The starting design was a nanobody (VHH) directed at a DUF1858 domain-containing protein from Bacillota. Every structure described here was computed rather than measured, as was every judgment of whether a mutation strengthened, weakened or preserved binding.

Target sequence: MEMLKIMDLSRESMISDILEDFPEAMPKFQELGMHCLGCALATAESLEQACAAHGVDPDEFLVELKAYLMAL

Starting nanobody sequence: QVQLVESGGGLVQAGDSLRLSCAASGRTSSVYFSGWFRQAPGKERERVASIFYRNGRIDYADSVKGRFTISRDNAKRTLYLQMNTLKPEDTAVYYCAALFLNGDSYWGQGTQVTVSS

Modelled complex:
């Protein structure tokens, strides 16, 4: 696990890039409503855009995602 | 902007103890997660111990369980790592990290711990 890449994640990170670097993040995106890896990898959304589309606070999601990945 | 500064590293013999400190300065929001990480020469940085502040959950790497204890002093905004029964394998640069509720995250500059046999 690349700890420095986890810390560099931001609201502007593209979901496809996150999932390419961290396939283990898929369960967190499923909590948003993204149900398959192929669909998530095909998306052209940033983390902020996906959170807005699902009514989730992007700062809250970001902090939870980072902590989840840091604890694996 | 936040600065994390580690201290307490040094050269010790196997079996000795050290206590590391990580002090946070600057404008801080509430902490969500903090922890100690280490990087030995030629290796990737690894988690040593961490705290999730929401529920108080503490996690340790298997290699340090029973020997290391993470703790914090909220009034001093300081994170600690008590390292007992040190082994040469614990030789590394030790970093603290903090993740804040606003999504910001920071690393300290690191403190060297060297354990000789």
């Amino acid at each position: 696990m690349e700890m420095l890449k986890i810390m560099d994640l931001s609201r502007e990170s593209m979901i496809s890039d996150i999932l390419e670097d961290f396939p283990e993040a898929m369960p967190k995106f499923q909590e948003l409503g993204m149900h398959c890896l192929g669909c998530a990898l095909a998306t052209a959304e940033s983390l902020e855009q996906a959170c807005a589309a699902h009514g989730v606070d992007p700062d809250e999601f970001l902090v939870e995602l980072k902590a989840y990945l840091m604890a694996l | 902007q936040v600065q994390l500064v580690e201290s307490g590293g040094g050269l010790v013999q196997a079996g000795d103890s050290l206590r590391l400190s990580c002090a946070a300065s600057g404008r801080t929001s509430s902490v969500y997660f903090s922890g100690w990480f280490r990087q030995a020469p030629g290796k990737e940085r690894e988690r040593v111990a961490s705290i999730f502040y929401r529920n108080g959950r503490i996690d340790y790497a298997d290699s340090v369980k029973g020997r290391f204890t993470i703790s914090r002093d909220n009034a001093k905004r300081t994170l600690y790592l008590q390292m007992n029964t040190l082994k040469p394998e614990d030789t590394a640069v030790y970093y603290c990290a903090a993740l804040f509720l606003n999504g910001d995250s920071y690393w300290g500059q690191g403190t060297q711990v060297t354990v000789s046999s």

Residues are numbered sequentially along each chain, not by an antibody scheme. The nanobody lay against a largely helical, hydrophobic surface. Its Tyr32 and Phe33 (CDR1), Phe52 (CDR2) and Leu99 (CDR3) together covered target Val63, Lys66, Ala67, Met70 and Ala71, while framework Phe37 and Trp107 extended the interface over target Met3, Leu4 and Met7. In CDR3, the Gly103 backbone and Ser105 hydrogen-bonded to target Lys66, and Ser105 also bonded to the target's Met7 backbone. Each variant was built on, and compared with, the best design so far, termed the incumbent.

The Y32P variant was predicted to engage the target less strongly than the incumbent did. Tyr32 had rested against target Val63 and Ala67, and with proline the complex could not be modelled reliably. Proline removes the aromatic ring and constrains the backbone, and either effect could have been responsible.

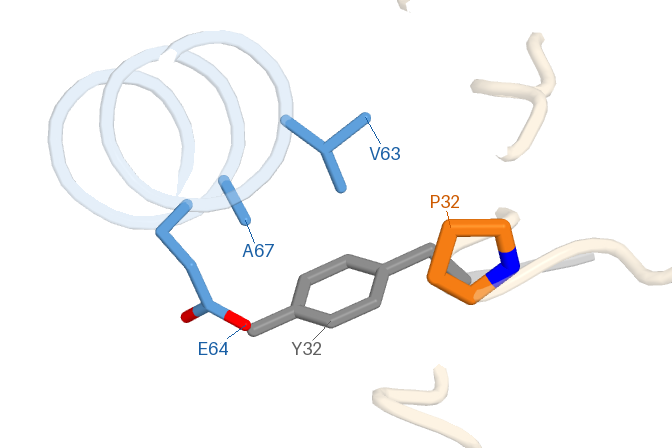
Y32P is shown with the old side chain in gray, the new one in orange, and target Val63, Glu64 and Ala67 in blue. These views use one predicted model apiece and draw its polar contacts as dashes; the discussion ignores those that don't recur across predictions.

With A97W, predicted affinity rose, and the variant became the incumbent. Ala97 in CDR3 had only grazed target Met7, whereas tryptophan lay against Met70. Binder Tyr32, Phe33 and Arg45 gained contacts with target Glu64, Ala71 and Met3, respectively. The added packing apparently outweighed the loss of the hydrogen bonds from Gly103 and Ser105.

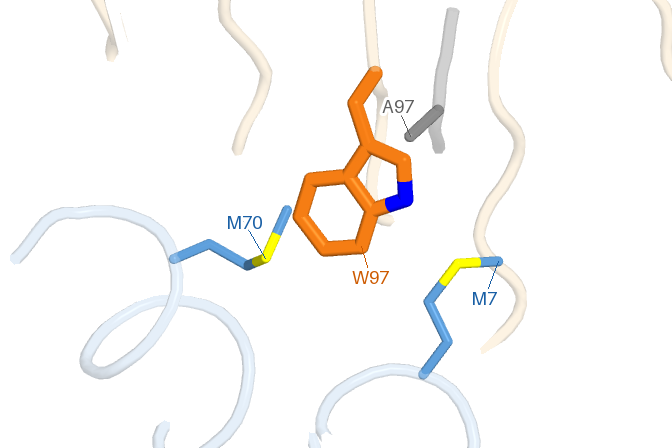
A97W is shown beside target Met7 and Met70.

Against L99A, the incumbent was expected to remain the better binder. Leu99 had spanned target Val63, Lys66 and Ala67, and the alanine variant gave no dependable binding orientation. A methyl group was probably too small to cover this central patch.

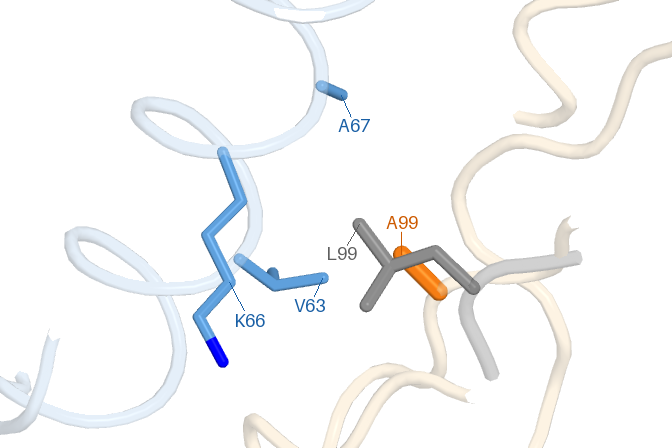
L99A is shown with target Val63, Lys66 and Ala67.

With L99I+G103A, the binder appeared in the model to bind more tightly, and both mutations were kept. Ile99 retained leucine's hydrophobic bulk and its contacts with target Val63 and Lys66, though not Ala67. Gly103 had only brushed Val63 and Lys66, whereas alanine reached target Asp59. Neither mutation was tested alone, so the gain could not be assigned to one.

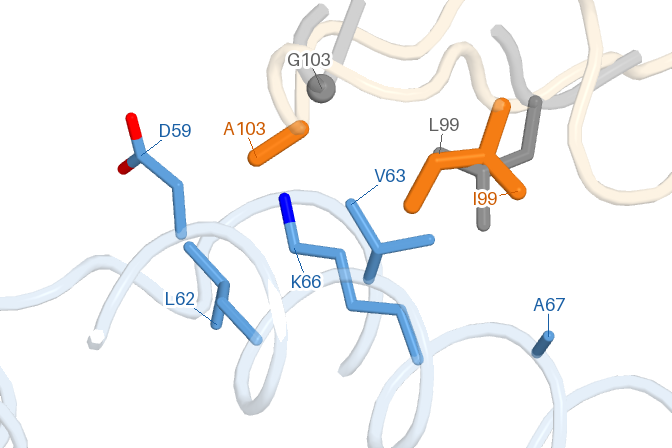
L99I+G103A is shown with target Asp59, Leu62, Val63, Lys66 and Ala67.

Introducing S30N had essentially no effect on predicted binding, and it was not adopted. Neither serine nor asparagine at this CDR1 position made lasting contact with the target.

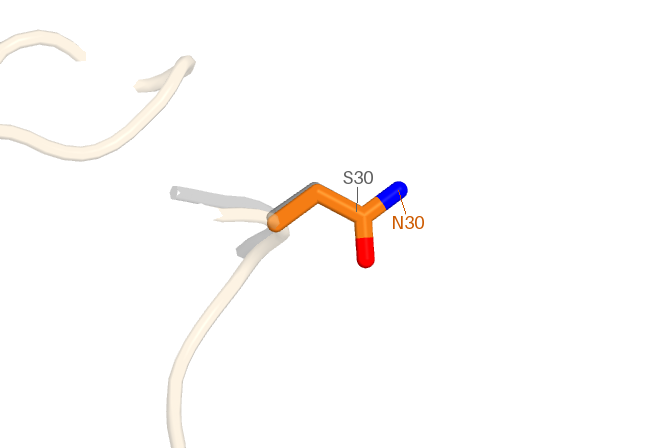
S30N is shown, with no target residue near enough to draw.

For F52N, computed binding was down relative to the incumbent. Phe52 had covered target Ala67 and Ala71, while asparagine held no stable contact. A flat ring suits the shallow surface that alanines present, and the short polar amide was probably a poor substitute.

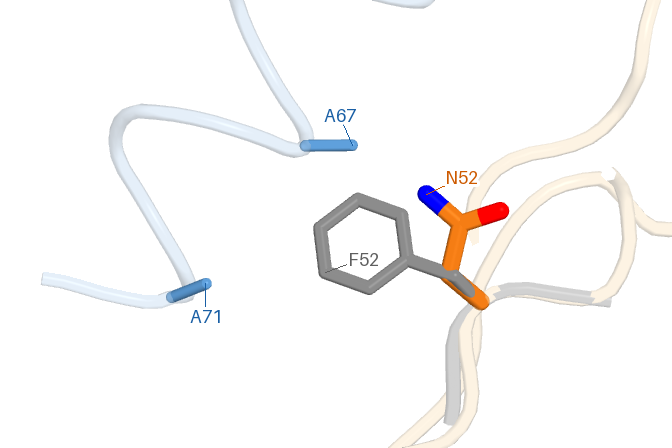
F52N is shown with target Ala67 and Ala71.

The F100K variant was predicted to engage the target far less strongly than the incumbent did. Phe100 in CDR3 had made only marginal contact with target Val63, yet lysine left the complex without a reliable model. That contact could not explain so large a loss; the charge may have been poorly tolerated beside a hydrophobic patch, or may have disturbed the loop.

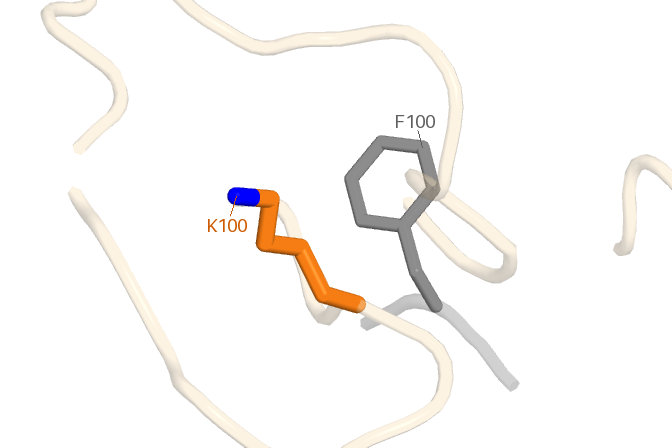
F100K is shown, with no target residue within drawing range.

With Y106L, predicted affinity stayed about where it was, and tyrosine was retained. Although its binder neighbors Ser105 and Trp107 lay at the interface, this CDR3 position had no persistent target contact with either side chain.

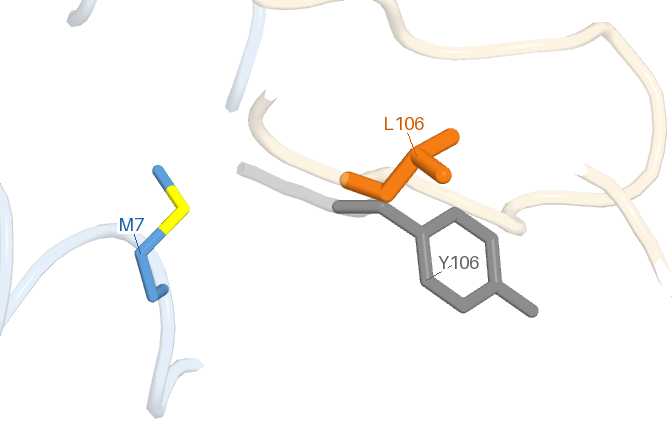
Y106L is shown near target Met7.

Against Y32V, the incumbent was expected to remain much the better binder. Tyr32 had reached target Val63, Glu64 and Ala67, but valine met only Val63. Contacts also shifted elsewhere: binder Phe33 lost target Ala71, Phe37 lost Met70, and Arg45 moved from Met3 to Leu4. New hydrogen bonds, from binder Arg47 to the Met70 backbone and from the Ala103 backbone to Lys66, did not compensate. Together with Y32P, this suggested that position 32 needed the reach of a large side chain.

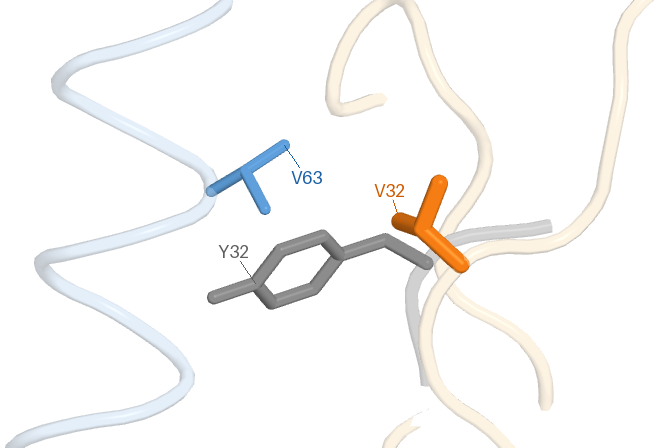
Y32V is shown with target Val63, the previous binder being superimposed on the new pose.

With F52V, the binder appeared to bind less tightly in the model. Like asparagine, valine failed to hold target Ala67 and Ala71. Hydrophobicity alone was therefore not enough, and the size of the phenyl ring probably mattered.

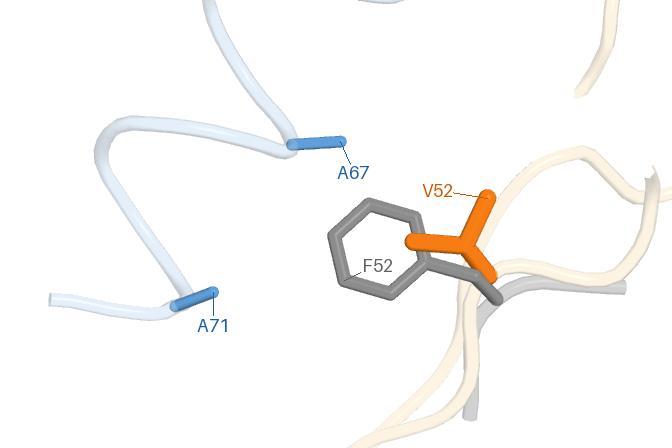
F52V is shown with target Ala67 and Ala71.

Introducing W97P improved predicted binding, and proline was carried forward. It kept tryptophan's contact with target Met70 and added Met7. Binder Ile99 gained target Met7 and Ala67, and the Ala103 backbone bonded to Lys66, while Arg47 lost a hydrogen bond to the Ala71 backbone. Bulk was evidently not required here. Both replacements of the original alanine offered more nonpolar surface, and the compact, rigid proline may also have let CDR3 settle closer.

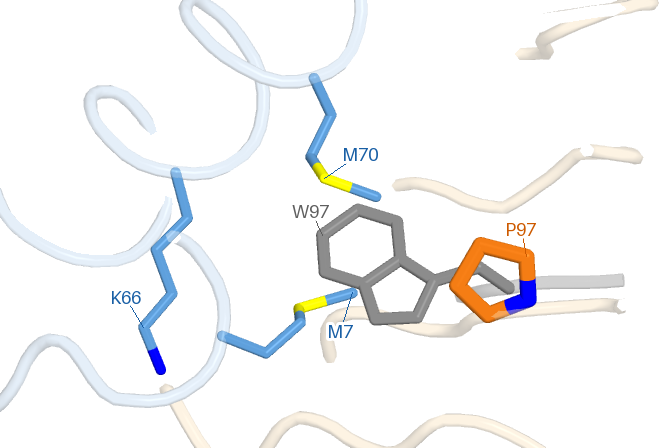
W97P is shown with target Met7, Lys66 and Met70.

For F33L, computed binding was sharply down. Phe33 had lain across target Ala67 and Met70, and with leucine no trustworthy complex emerged. Aromatic rings pair well with methionine, and a branched aliphatic chain probably could not reproduce that fit.

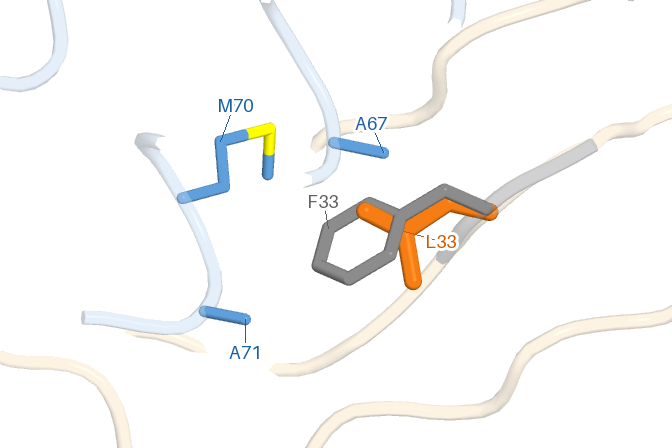
F33L is shown with target Ala67, Met70 and Ala71.

The N55D variant was predicted to engage the target about as strongly as the incumbent did, and was set aside. This CDR2 position stayed clear of the target in both forms, consistent with the added charge mattering little.

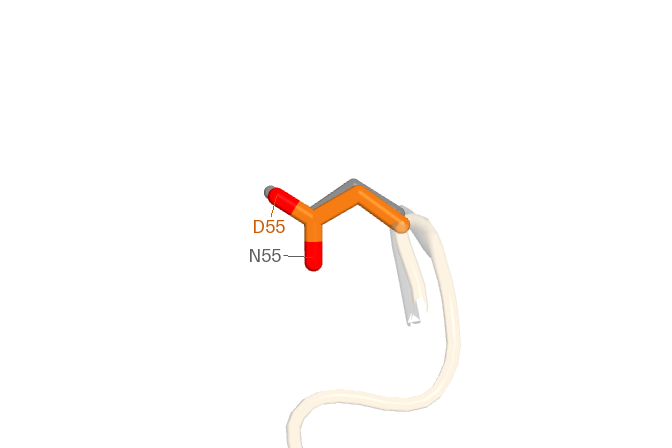
N55D is shown, with no target residue close enough to include.

With A98V+S105Y, predicted affinity fell steeply. In CDR3, Ala98 had only skimmed target Met7, while Ser105 lay against it and by this stage had regained its hydrogen bonds to the Met7 backbone and Lys66. The double mutant could not be placed with confidence. Both side chains grew, so crowding or loss of the serine's bonds was plausible, but the two mutations were not separated.

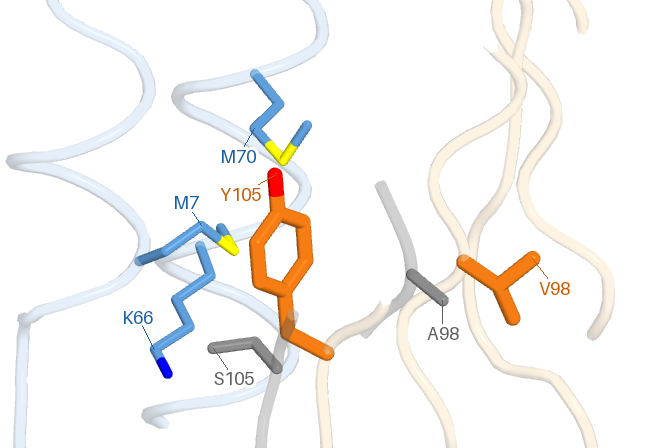
A98V+S105Y is shown with target Met7, Lys66 and Met70.

The N102S variant was expected roughly to match the incumbent, which was retained. Both small polar residues at this CDR3 position made only glancing contact with target Asp59.

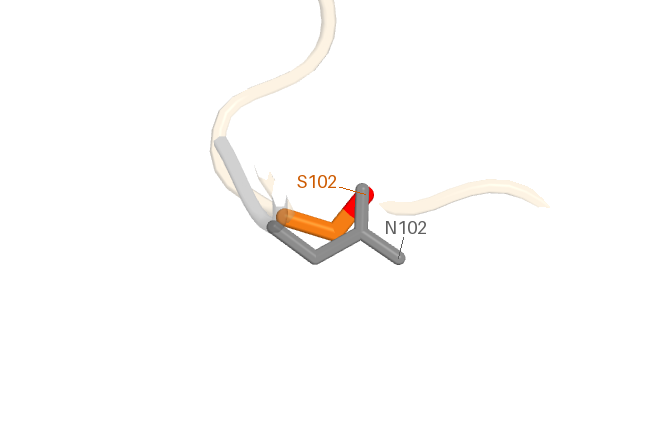
N102S is shown, with no target residue near enough to appear.

With F100L, the binder appeared in the model to bind more tightly, and the mutation was kept. Leucine, like phenylalanine, scarcely met target Val63. Binder Ala103 gained Val63 and lost Asp59, Pro97 lost Met70, and Ser105 lost its bond to the Met7 backbone. Framework Glu44 also came close to the like-charged target Glu2. These contacts did not readily explain the gain, although the contrast with lysine suggested a preference for a nonpolar residue.

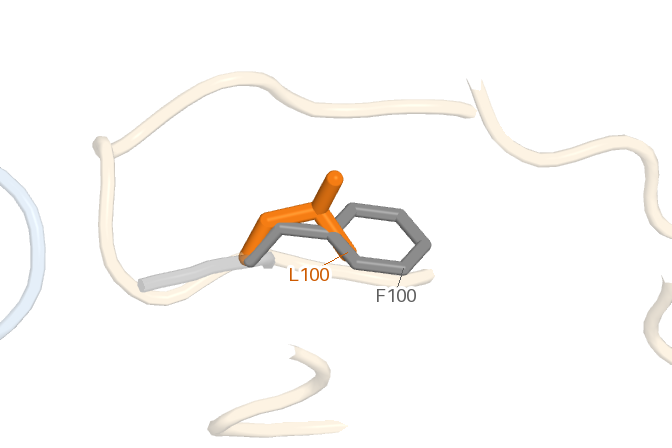
F100L is shown, with no target residue close enough to draw.

This variant, carrying A97P+L99I+F100L+G103A relative to the start, was the best overall. It was predicted to bind far better than the starting design, through a confidently modelled interface.

Final nanobody sequence: QVQLVESGGGLVQAGDSLRLSCAASGRTSSVYFSGWFRQAPGKERERVASIFYRNGRIDYADSVKGRFTISRDNAKRTLYLQMNTLKPEDTAVYYCPAILLNADSYWGQGTQVTVSS

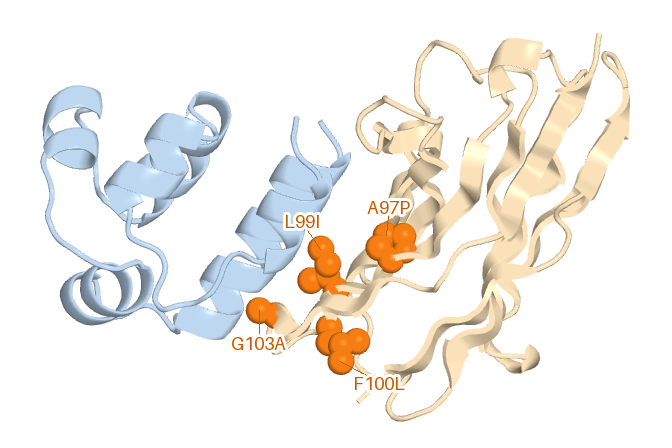
The whole final complex is shown with the target in pale blue, the binder in pale orange, and side chains that differ from the start as orange spheres.

Overall, the predictions favored broad nonpolar coverage of the target's helices. Binder Tyr32, Phe33 and Phe52 covered target Val63, Ala67, Met70 and Ala71 and were best left aromatic, since every smaller replacement tested lowered predicted binding. Framework Phe37, Arg45, Arg47 and Trp107 completed the interface around target Met3, Leu4, Met7, Met70, Ala71 and Leu72, but were never varied.

In CDR3, the predictions favored proline at 97 against target Met7 and leucine at 100. They also favored the pairing of Ile99, spanning target Met7, Val63, Lys66 and Ala67, with Ala103, which met Leu62 and Val63. The Ala103 backbone and Ser105 supplied hydrogen bonds to target Lys66. Besides loss of the aromatic rings, the changes to avoid were truncating position 99, placing lysine at 100, and enlarging 98 and 105 together. The substitutions tried at peripheral binder positions 30, 55, 102 and 106 made little predicted difference.